# A nanobody against a Mycoplasmatota DNA methyltransferase

The starting design was a nanobody modelled along a strand edge of an adenine-specific DNA methyltransferase from Mycoplasmatota. Every structure here was computed, and every verdict on binding was a prediction from the modelled interface, not a measurement.

Target sequence: MINLISIKNPNLILEPSSGTGNFYFELIKKYDKNNVKAIEIDKKIAHKNAIIDSYFNTAFKADVIIGNTPYVSFKDIQNKPQSNLLFHKPNLYMFFFEKAIHDLNENGELIFIVPNSILTNTSNKKINEEIYNNF

Starting design: EVQLVESGGGLVQPGGSLRLSCAASGFTFSRASMAWFRQAPGKEREFVAESNPFGILIYGASVVGRFTMSRDDSKNTVYLQMNSLRAEDTAVYYCAALDLDSSSDEFEYWGQGTLVTVSS

Structure prediction before any mutation:
């Protein structure tokens, strides 16, 4: 699982929506725990090492941003994030992607896990343009 | 003329590994997002992985942790390393490209596919 990361010695690995920590606890087996940060908004499911907060309230810069994104329709998003680039009613994972692009250090790695159907029917030119224009 | 040519498919046992390649030509590879999709008999095509030229990777949940996508811009080639293969990974694997400069919202160019069969 964590073999997806190609950077050997990242100064900071950020997991923006860590859940119960299955992925986080694999990360800290390989990387120094002090270099791995995990965020989870839901206090009820957050693992013991998670920062309990909205990813959108945080100000990290990371060499690696990795993890699952929440998949939540716009109308169901609680406390909708601010966005300068996203229009219409985007899914929550799009807001995660927008923020992660800006939170990534130069030459960093961004690795998100998405539902398998998402790009078959929803290839998102705006995400691809945002990626290209900011890197 | 755009061409995407997949290779490396074949028959492999459960738990085995296979590496797919996709050689691209006829467009500016450095400005394209590249992806792998797969389609099993009787099923809809599903997303496997996507890589843009700037180090951003997106994986489908069904393959995360087992498959690794990479690209080599000097060879205009993308790879899919498939580990811990299962019978459910049996499918035709397609390489696809989206020119980031185009007006399209969907992958424009597709290869002819390479068959992966996971069977004992």
């Amino acid at each position: 699982m964590i073999n997806l990361i190609s950077i050997k010695n990242p100064n900071l690995i950020l997991e923006p929506s860590s859940g119960t920590g299955n992925f986080y606890f694999e990360l800290i087996k390989k990387y120094d725990k002090n270099n791995v940060k995990a965020i989870e908004i839901d206090k009820k499911i957050a693992h013991k090492n998670a920062i309990i907060d909205s990813y959108f309230n945080t100000a990290f810069k990371a060499d690696v941003i990795i993890g699952n994104t929440p998949y939540v329709s716009f109308k169901d998003i609680q406390n909708k994030p601010q966005s300068n680039l996203l229009f219409h009613k985007p899914n929550l994972y799009m807001f995660f992607f927008e923020k992660a692009i800006h939170d990534l250090n130069e030459n960093g790695e961004l690795i998100f896990i998405v539902p398998n159907s998402i790009l078959t029917n929803t290839s998102n030119k705006k995400i691809n343009e945002e990626i290209y224009n900011n890197f | 003329e755009v061409q995407l040519v997949e290779s490396g498919g074949g028959l492999v046992q459960p738990g085995g590994s296979l590496r797919l390649s996709c050689a691209a030509s006829g467009f500016t590879f450095s400005r394209a997002s590249m992806a792998w999709f797969r389609q099993a008999p009787g099923k809809e095509r599903e997303f496997v992985a996507e890589s843009n030229p700037f180090g951003i990777l997106i994986y489908g949940a069904s393959v995360v942790g087992r498959f690794t996508m990479s690209r080599d811009d000097s060879k205009n080639t993308v790879y899919l390393q498939m580990n811990s293969l299962r019978a459910e990974d049996t499918a035709v694997y397609y390489c696809a490209a989206l020119d980031l400069d185009s007006s399209s919202d969907e992958f424009e160019y597709w290869g002819q596919g390479t068959l992966v069969t996971v069977s004992s």

Numbering ran sequentially along each chain, without an antibody scheme. Binder Leu57 and Tyr59 in CDR2, with framework Ala61, paired backbones with target Leu110, Phe112 and Val114. Binder Phe54, Ile56 and Ile58 met nearby hydrophobic side chains, while Arg31 in CDR1 and Leu100 in CDR3 rested on target Tyr132. Framework residues hydrogen-bonded to target Asn116. Each design was compared with its parent, the best design up to that point.

## CDR3 and the CDR2 strand

Asparagine in place of Leu98 in CDR3 was predicted to bind better. Leucine had grazed target Ser123, whereas asparagine grazed target Lys125, against which binder Asp105 now settled. A polar side chain may have suited this polar patch. The substitution was kept.

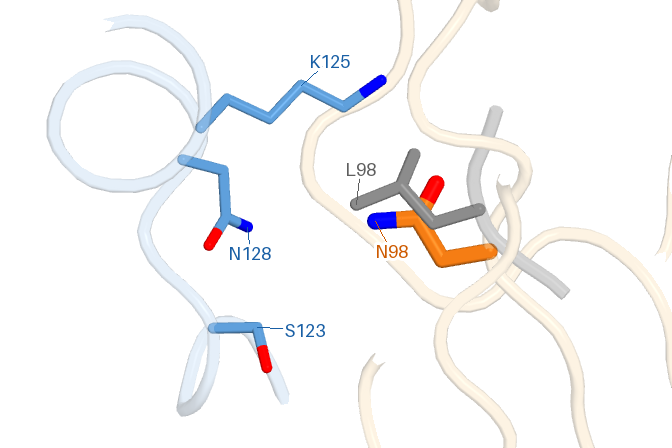
Asparagine (orange) in place of Leu98 (gray), with target Ser123, Lys125 and Asn128 (blue). Only one of the repeated predictions is pictured each time, with dashes for its possible hydrogen bonds; some don't hold up in repeat predictions, and the text doesn't count them.

With phenylalanine in place of Ile56 and serine in place of Glu106, the modelled interaction got stronger. Isoleucine had contacted target Leu110; the ring also reached Leu104, Ile131 and Phe135, apparently filling a hydrophobic pocket. In CDR3, serine gave up a glancing contact with target Asn121. Both substitutions were carried forward, their contributions unseparated.

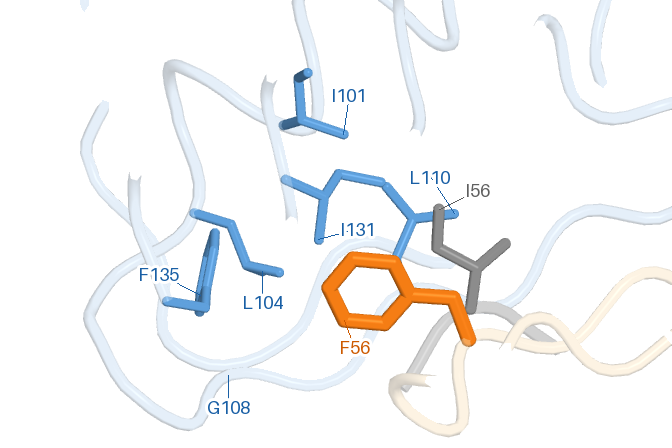
Phenylalanine in place of Ile56, among target Leu104, Leu110, Ile131 and Phe135.

A design with serine in place of Gly55 and leucine in place of Asp101 was predicted to bind far better. Glycine had lacked a stable partner, but serine met target Glu109 and formed a backbone hydrogen bond with Leu110. Binder position 101 traded a faint contact with target Lys125 for packing against Tyr132, and binder Phe56 reached target Phe97. Longer strand pairing and added hydrophobic contact plausibly outweighed losses at binder Tyr59 and Ser102. This design became the parent.

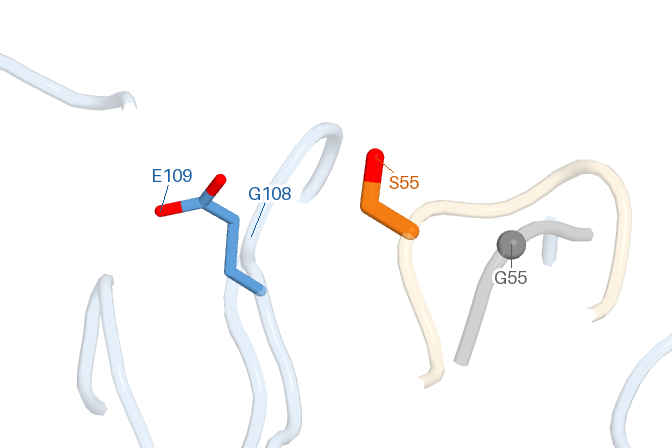
Serine in place of Gly55, beside target Gly108 and Glu109.

## Around the target helix

Leucine in place of Phe54, with isoleucine in place of Asn98, was predicted to be harmful. Leucine still met target Ile131 and Phe135, while isoleucine only brushed target Ser123. However, binder Ser55 lost its packing and backbone bond, and Phe56 lost target Phe135. The parent stayed.

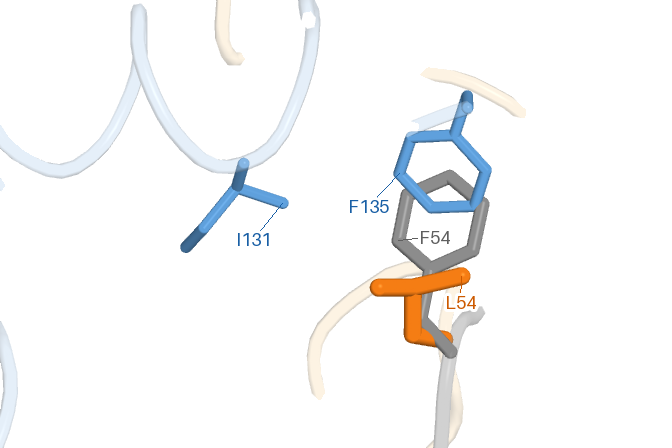
Leucine in place of Phe54, against target Ile131 and Phe135.

The modelled interaction got weaker with lysine in place of Arg31 and leucine in place of Phe54. Both new side chains kept their predecessors' partners, yet the same binder Ser55 and Phe56 contacts disappeared, suggesting that Leu54 disturbed its neighbours.

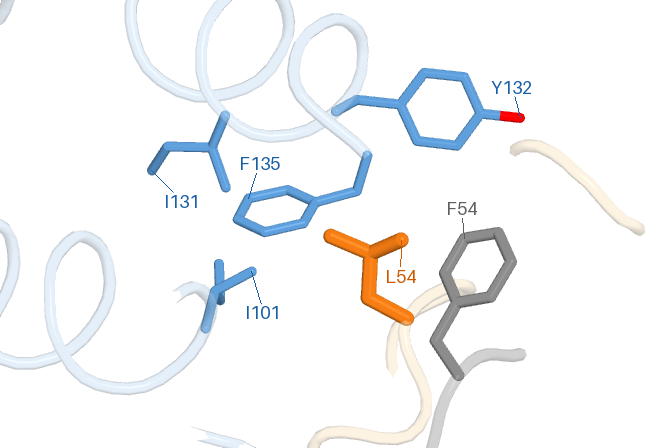
Leucine in place of Phe54, near target Ile101, Ile131, Tyr132 and Phe135.

Combining leucine in place of Phe54 with glutamate in place of Ser106 gave a design predicted to bind worse. The nanobody shifted, Leu54 held no lasting contact, and binder Arg31 and Ser55 lost their partners. Gains elsewhere, including a backbone bond from binder Asp105 to target Asn121, apparently did not compensate.

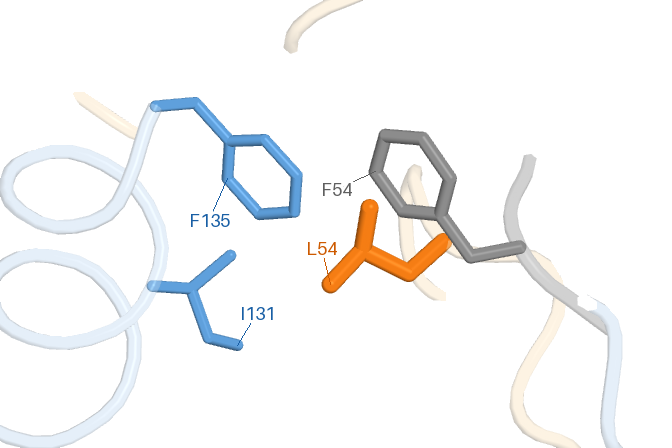
Leucine in place of Phe54, with target Ile131 and Phe135.

Lysine in place of Arg31, with arginine in place of Asp99, was predicted to be harmful. Lysine stayed on target Tyr132, and neither residue at CDR3 position 99 engaged the target. The contacts did not explain the decline.

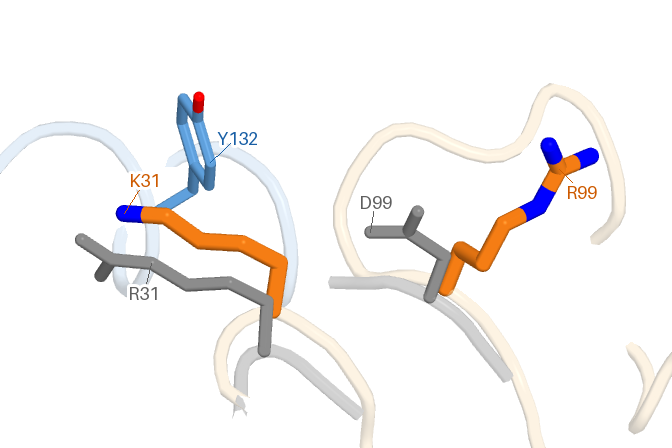
Lysine in place of Arg31 and arginine in place of Asp99, with target Tyr132.

With arginine in place of Asp99 and glutamate in place of Ser106, the modelled interaction got far weaker. Arg99 again had no partner, glutamate leaned on target Thr120, and binder Ser55 lost target Glu109. These modest changes hardly accounted for the drop, though altered charges may have unsettled CDR3.

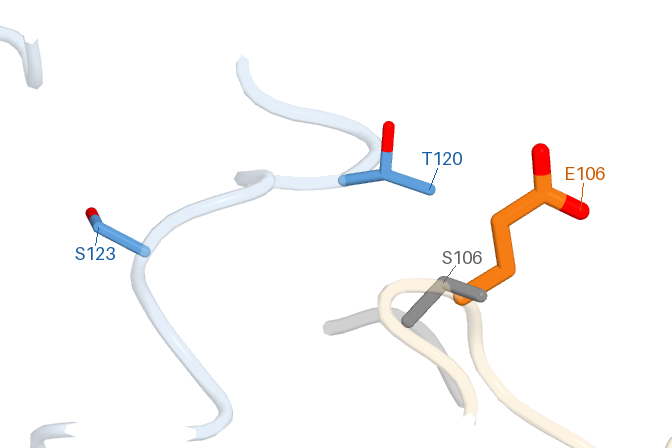
Glutamate in place of Ser106, near target Thr120 and Ser123.

## The hydrophobic pocket and its rim

The design with tryptophan in place of Phe56 and glutamine in place of Phe107 was predicted to bind far worse. Tryptophan retained only target Ile101 and Leu110, and glutamine lost light CDR3 contacts with the target loop around Thr122. The nanobody moved, breaking binder Glu50's hydrogen bond to target Thr122 and separating binder Leu101 from target Tyr132. Tryptophan may have been too bulky, but was not tested alone.

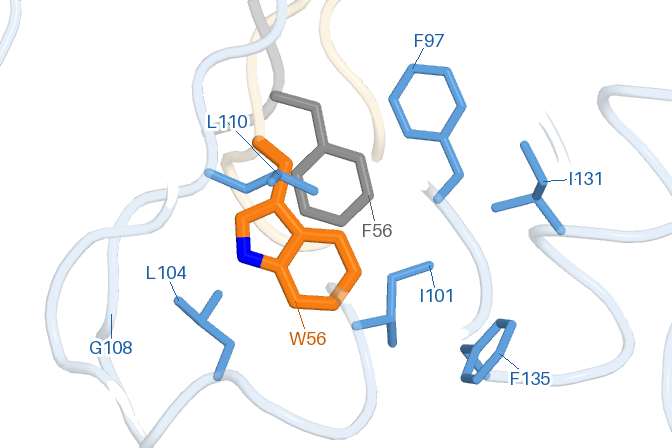
Tryptophan in place of Phe56, among target Phe97, Ile101, Leu104, Leu110, Ile131 and Phe135.

Phenylalanine in place of Arg31 was predicted to be very harmful. Arginine had lain against target Tyr132, but this design could not be placed reliably, so no new contacts were available to explain the result.

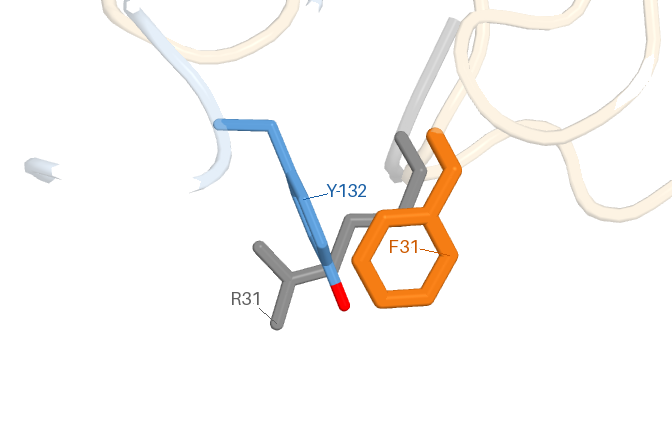
Phenylalanine in place of Arg31, with target Tyr132.

Tryptophan in place of Ile58, together with tyrosine in place of Leu100, made the modelled interaction far weaker. The original residues had met target Val114 and Asn128, respectively. No trustworthy arrangement emerged, leaving crowding by the larger rings only a guess.

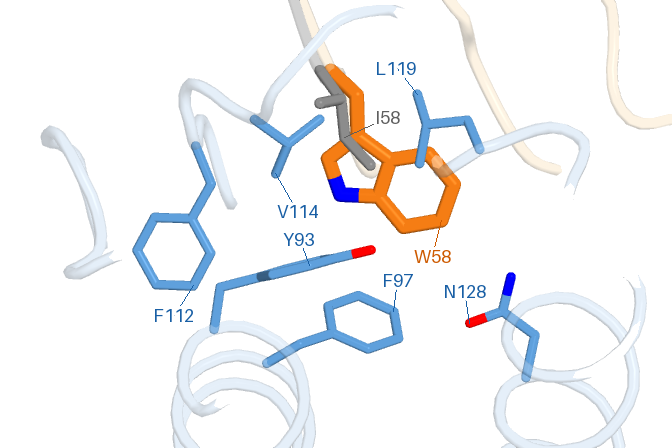
Tryptophan in place of Ile58, with target Tyr93, Phe97, Phe112 and Val114.

On its own, leucine in place of Phe54 was predicted to bind far worse. It left target Ile131 and Phe135 for Tyr132, which binder Arg31 no longer contacted, and binder Phe56 lost target Phe97 and Phe135. This isolated leucine as a liability, perhaps through its effect on neighbouring packing.

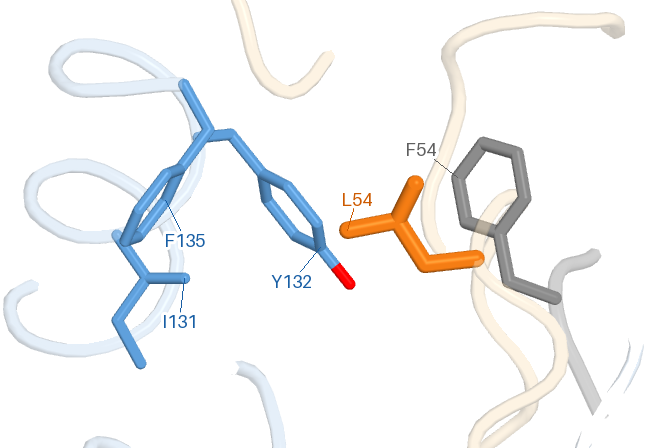
Leucine in place of Phe54, beside target Ile131, Tyr132 and Phe135.

## CDR3 and its polar surroundings

Phenylalanine in place of Leu101 and aspartate in place of Ser102 were together predicted to be harmful. The ring kept target Tyr132 and added Glu129, aspartate only skimmed target Lys125 as serine had, and binder Ser55 lost target Glu109. No salt bridge appeared despite the opposite charges.

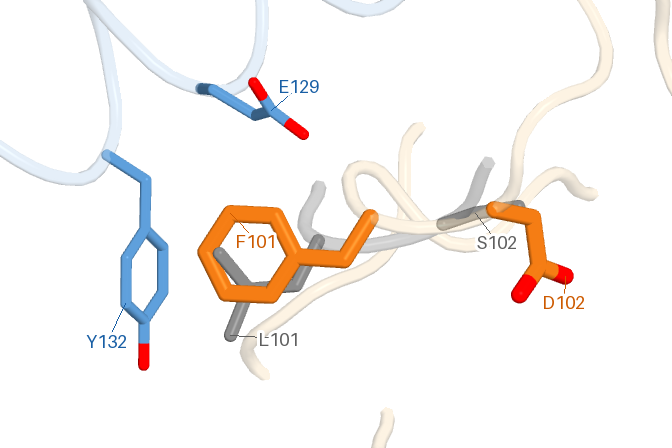
Phenylalanine in place of Leu101 and aspartate in place of Ser102, with target Glu129 and Tyr132.

With glutamine in place of Glu50 in CDR2 and phenylalanine in place of Leu101, the modelled interaction got weaker. Glutamine preserved the hydrogen bond to target Thr122, and the ring again added target Glu129. That acidic neighbour may have suited phenylalanine poorly, although neither design isolated it.

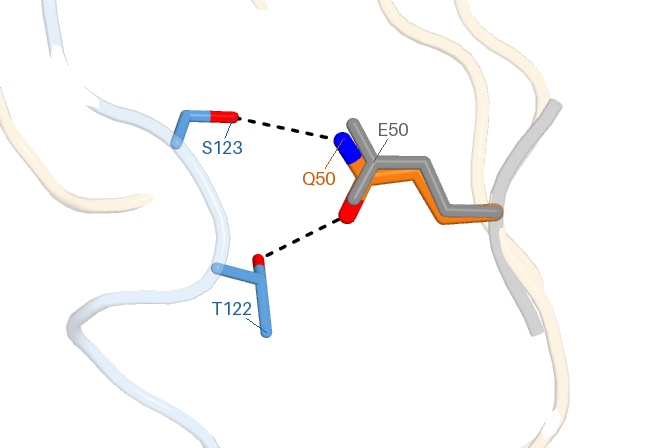
Glutamine in place of Glu50, near target Thr122 and Ser123.

A design carrying isoleucine in place of Leu57 and lysine in place of Asp105 was predicted to bind far worse. Leucine had paired with the target strand, and aspartate had hydrogen-bonded to the backbone of target Lys125. The new placement was too uncertain to distinguish disturbed pairing from repulsion between lysines.

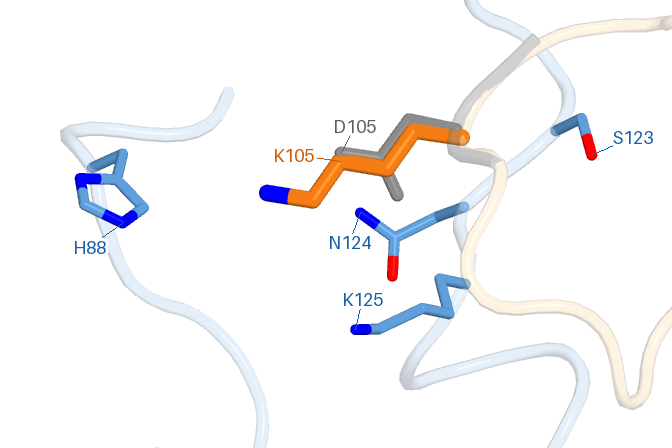
Lysine in place of Asp105, overlaid on the parent's pose near target His88, Ser123, Asn124 and Lys125.

## Side chains along the paired strand

Tyrosine in place of Ser55 was predicted to be harmful. It retained both the contact with target Glu109 and the backbone bond to Leu110, so the contacts offered no explanation.

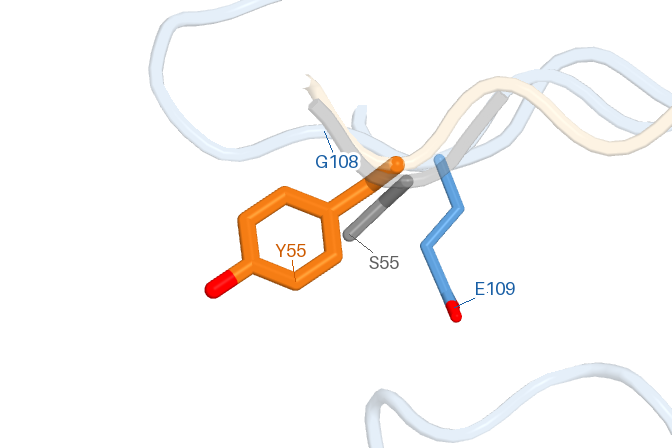
Tyrosine in place of Ser55, beside target Gly108 and Glu109.

The modelled interaction got far weaker with tyrosine in place of Phe56. The ring stayed in the pocket but lost target Phe135, while binder Ser55 and Leu57 lost packing with target Glu109 and Ile111. The added hydroxyl was probably costly to bury among nonpolar side chains.

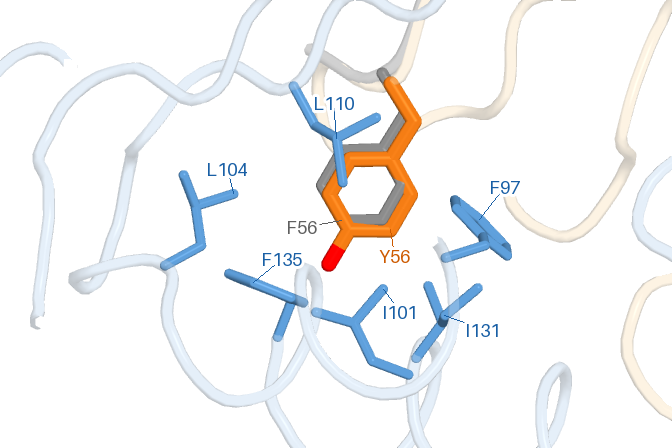
Tyrosine in place of Phe56, among target Phe97, Ile101, Leu104, Leu110, Ile131 and Phe135.

Glycine in place of Phe54, with phenylalanine in place of Ile58, was predicted to be harmless, binding about as well as the parent. Glycine gave up target Ile131 and Phe135, but Phe58 exchanged target Val114 for Phe97 and Phe112, and binder Asn52 reached target Ile131. New packing may have offset the missing ring. The parent was retained.

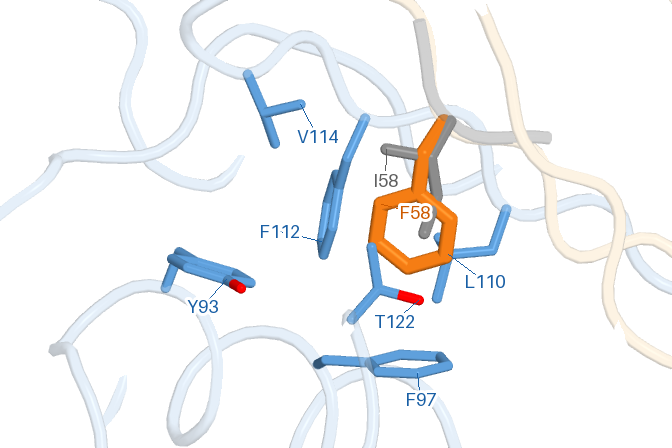
Phenylalanine in place of Ile58, near target Phe97, Phe112 and Val114.

## The whole interface

The best design was the third, carrying Ser55, Phe56, Asn98, Leu101 and Ser106. It was predicted to bind far better than the start, with moderate confidence in its modelled interface.

Final design: EVQLVESGGGLVQPGGSLRLSCAASGFTFSRASMAWFRQAPGKEREFVAESNPFSFLIYGASVVGRFTMSRDDSKNTVYLQMNSLRAEDTAVYYCAANDLLSSSDSFEYWGQGTLVTVSS

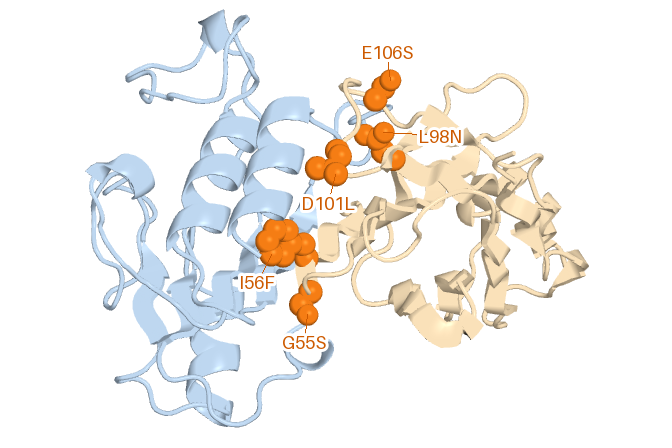
The final complex, with the target pale blue, the binder pale orange and substituted side chains as orange spheres.

The predictions favored a binder that paired its backbone with the target strand through positions 55, 57, 59 and 61, and filled the adjacent hydrophobic pocket with phenylalanine at 56. They favored small serine at 55, Arg31 and Leu101 against target Tyr132, and polar asparagine at 98, with Glu50 and Asp105 supplying hydrogen bonds. Phenylalanine was preferred to leucine at 54, although glycine was tolerated alongside Phe58.

The clearest substitutions to avoid in these predictions were phenylalanine at 31, leucine at 54, and tyrosine at 55 or 56. Tryptophan at 56 or 58, phenylalanine at 101, and positive charges at 99 or 105 were also disfavored, but were seen only alongside other substitutions.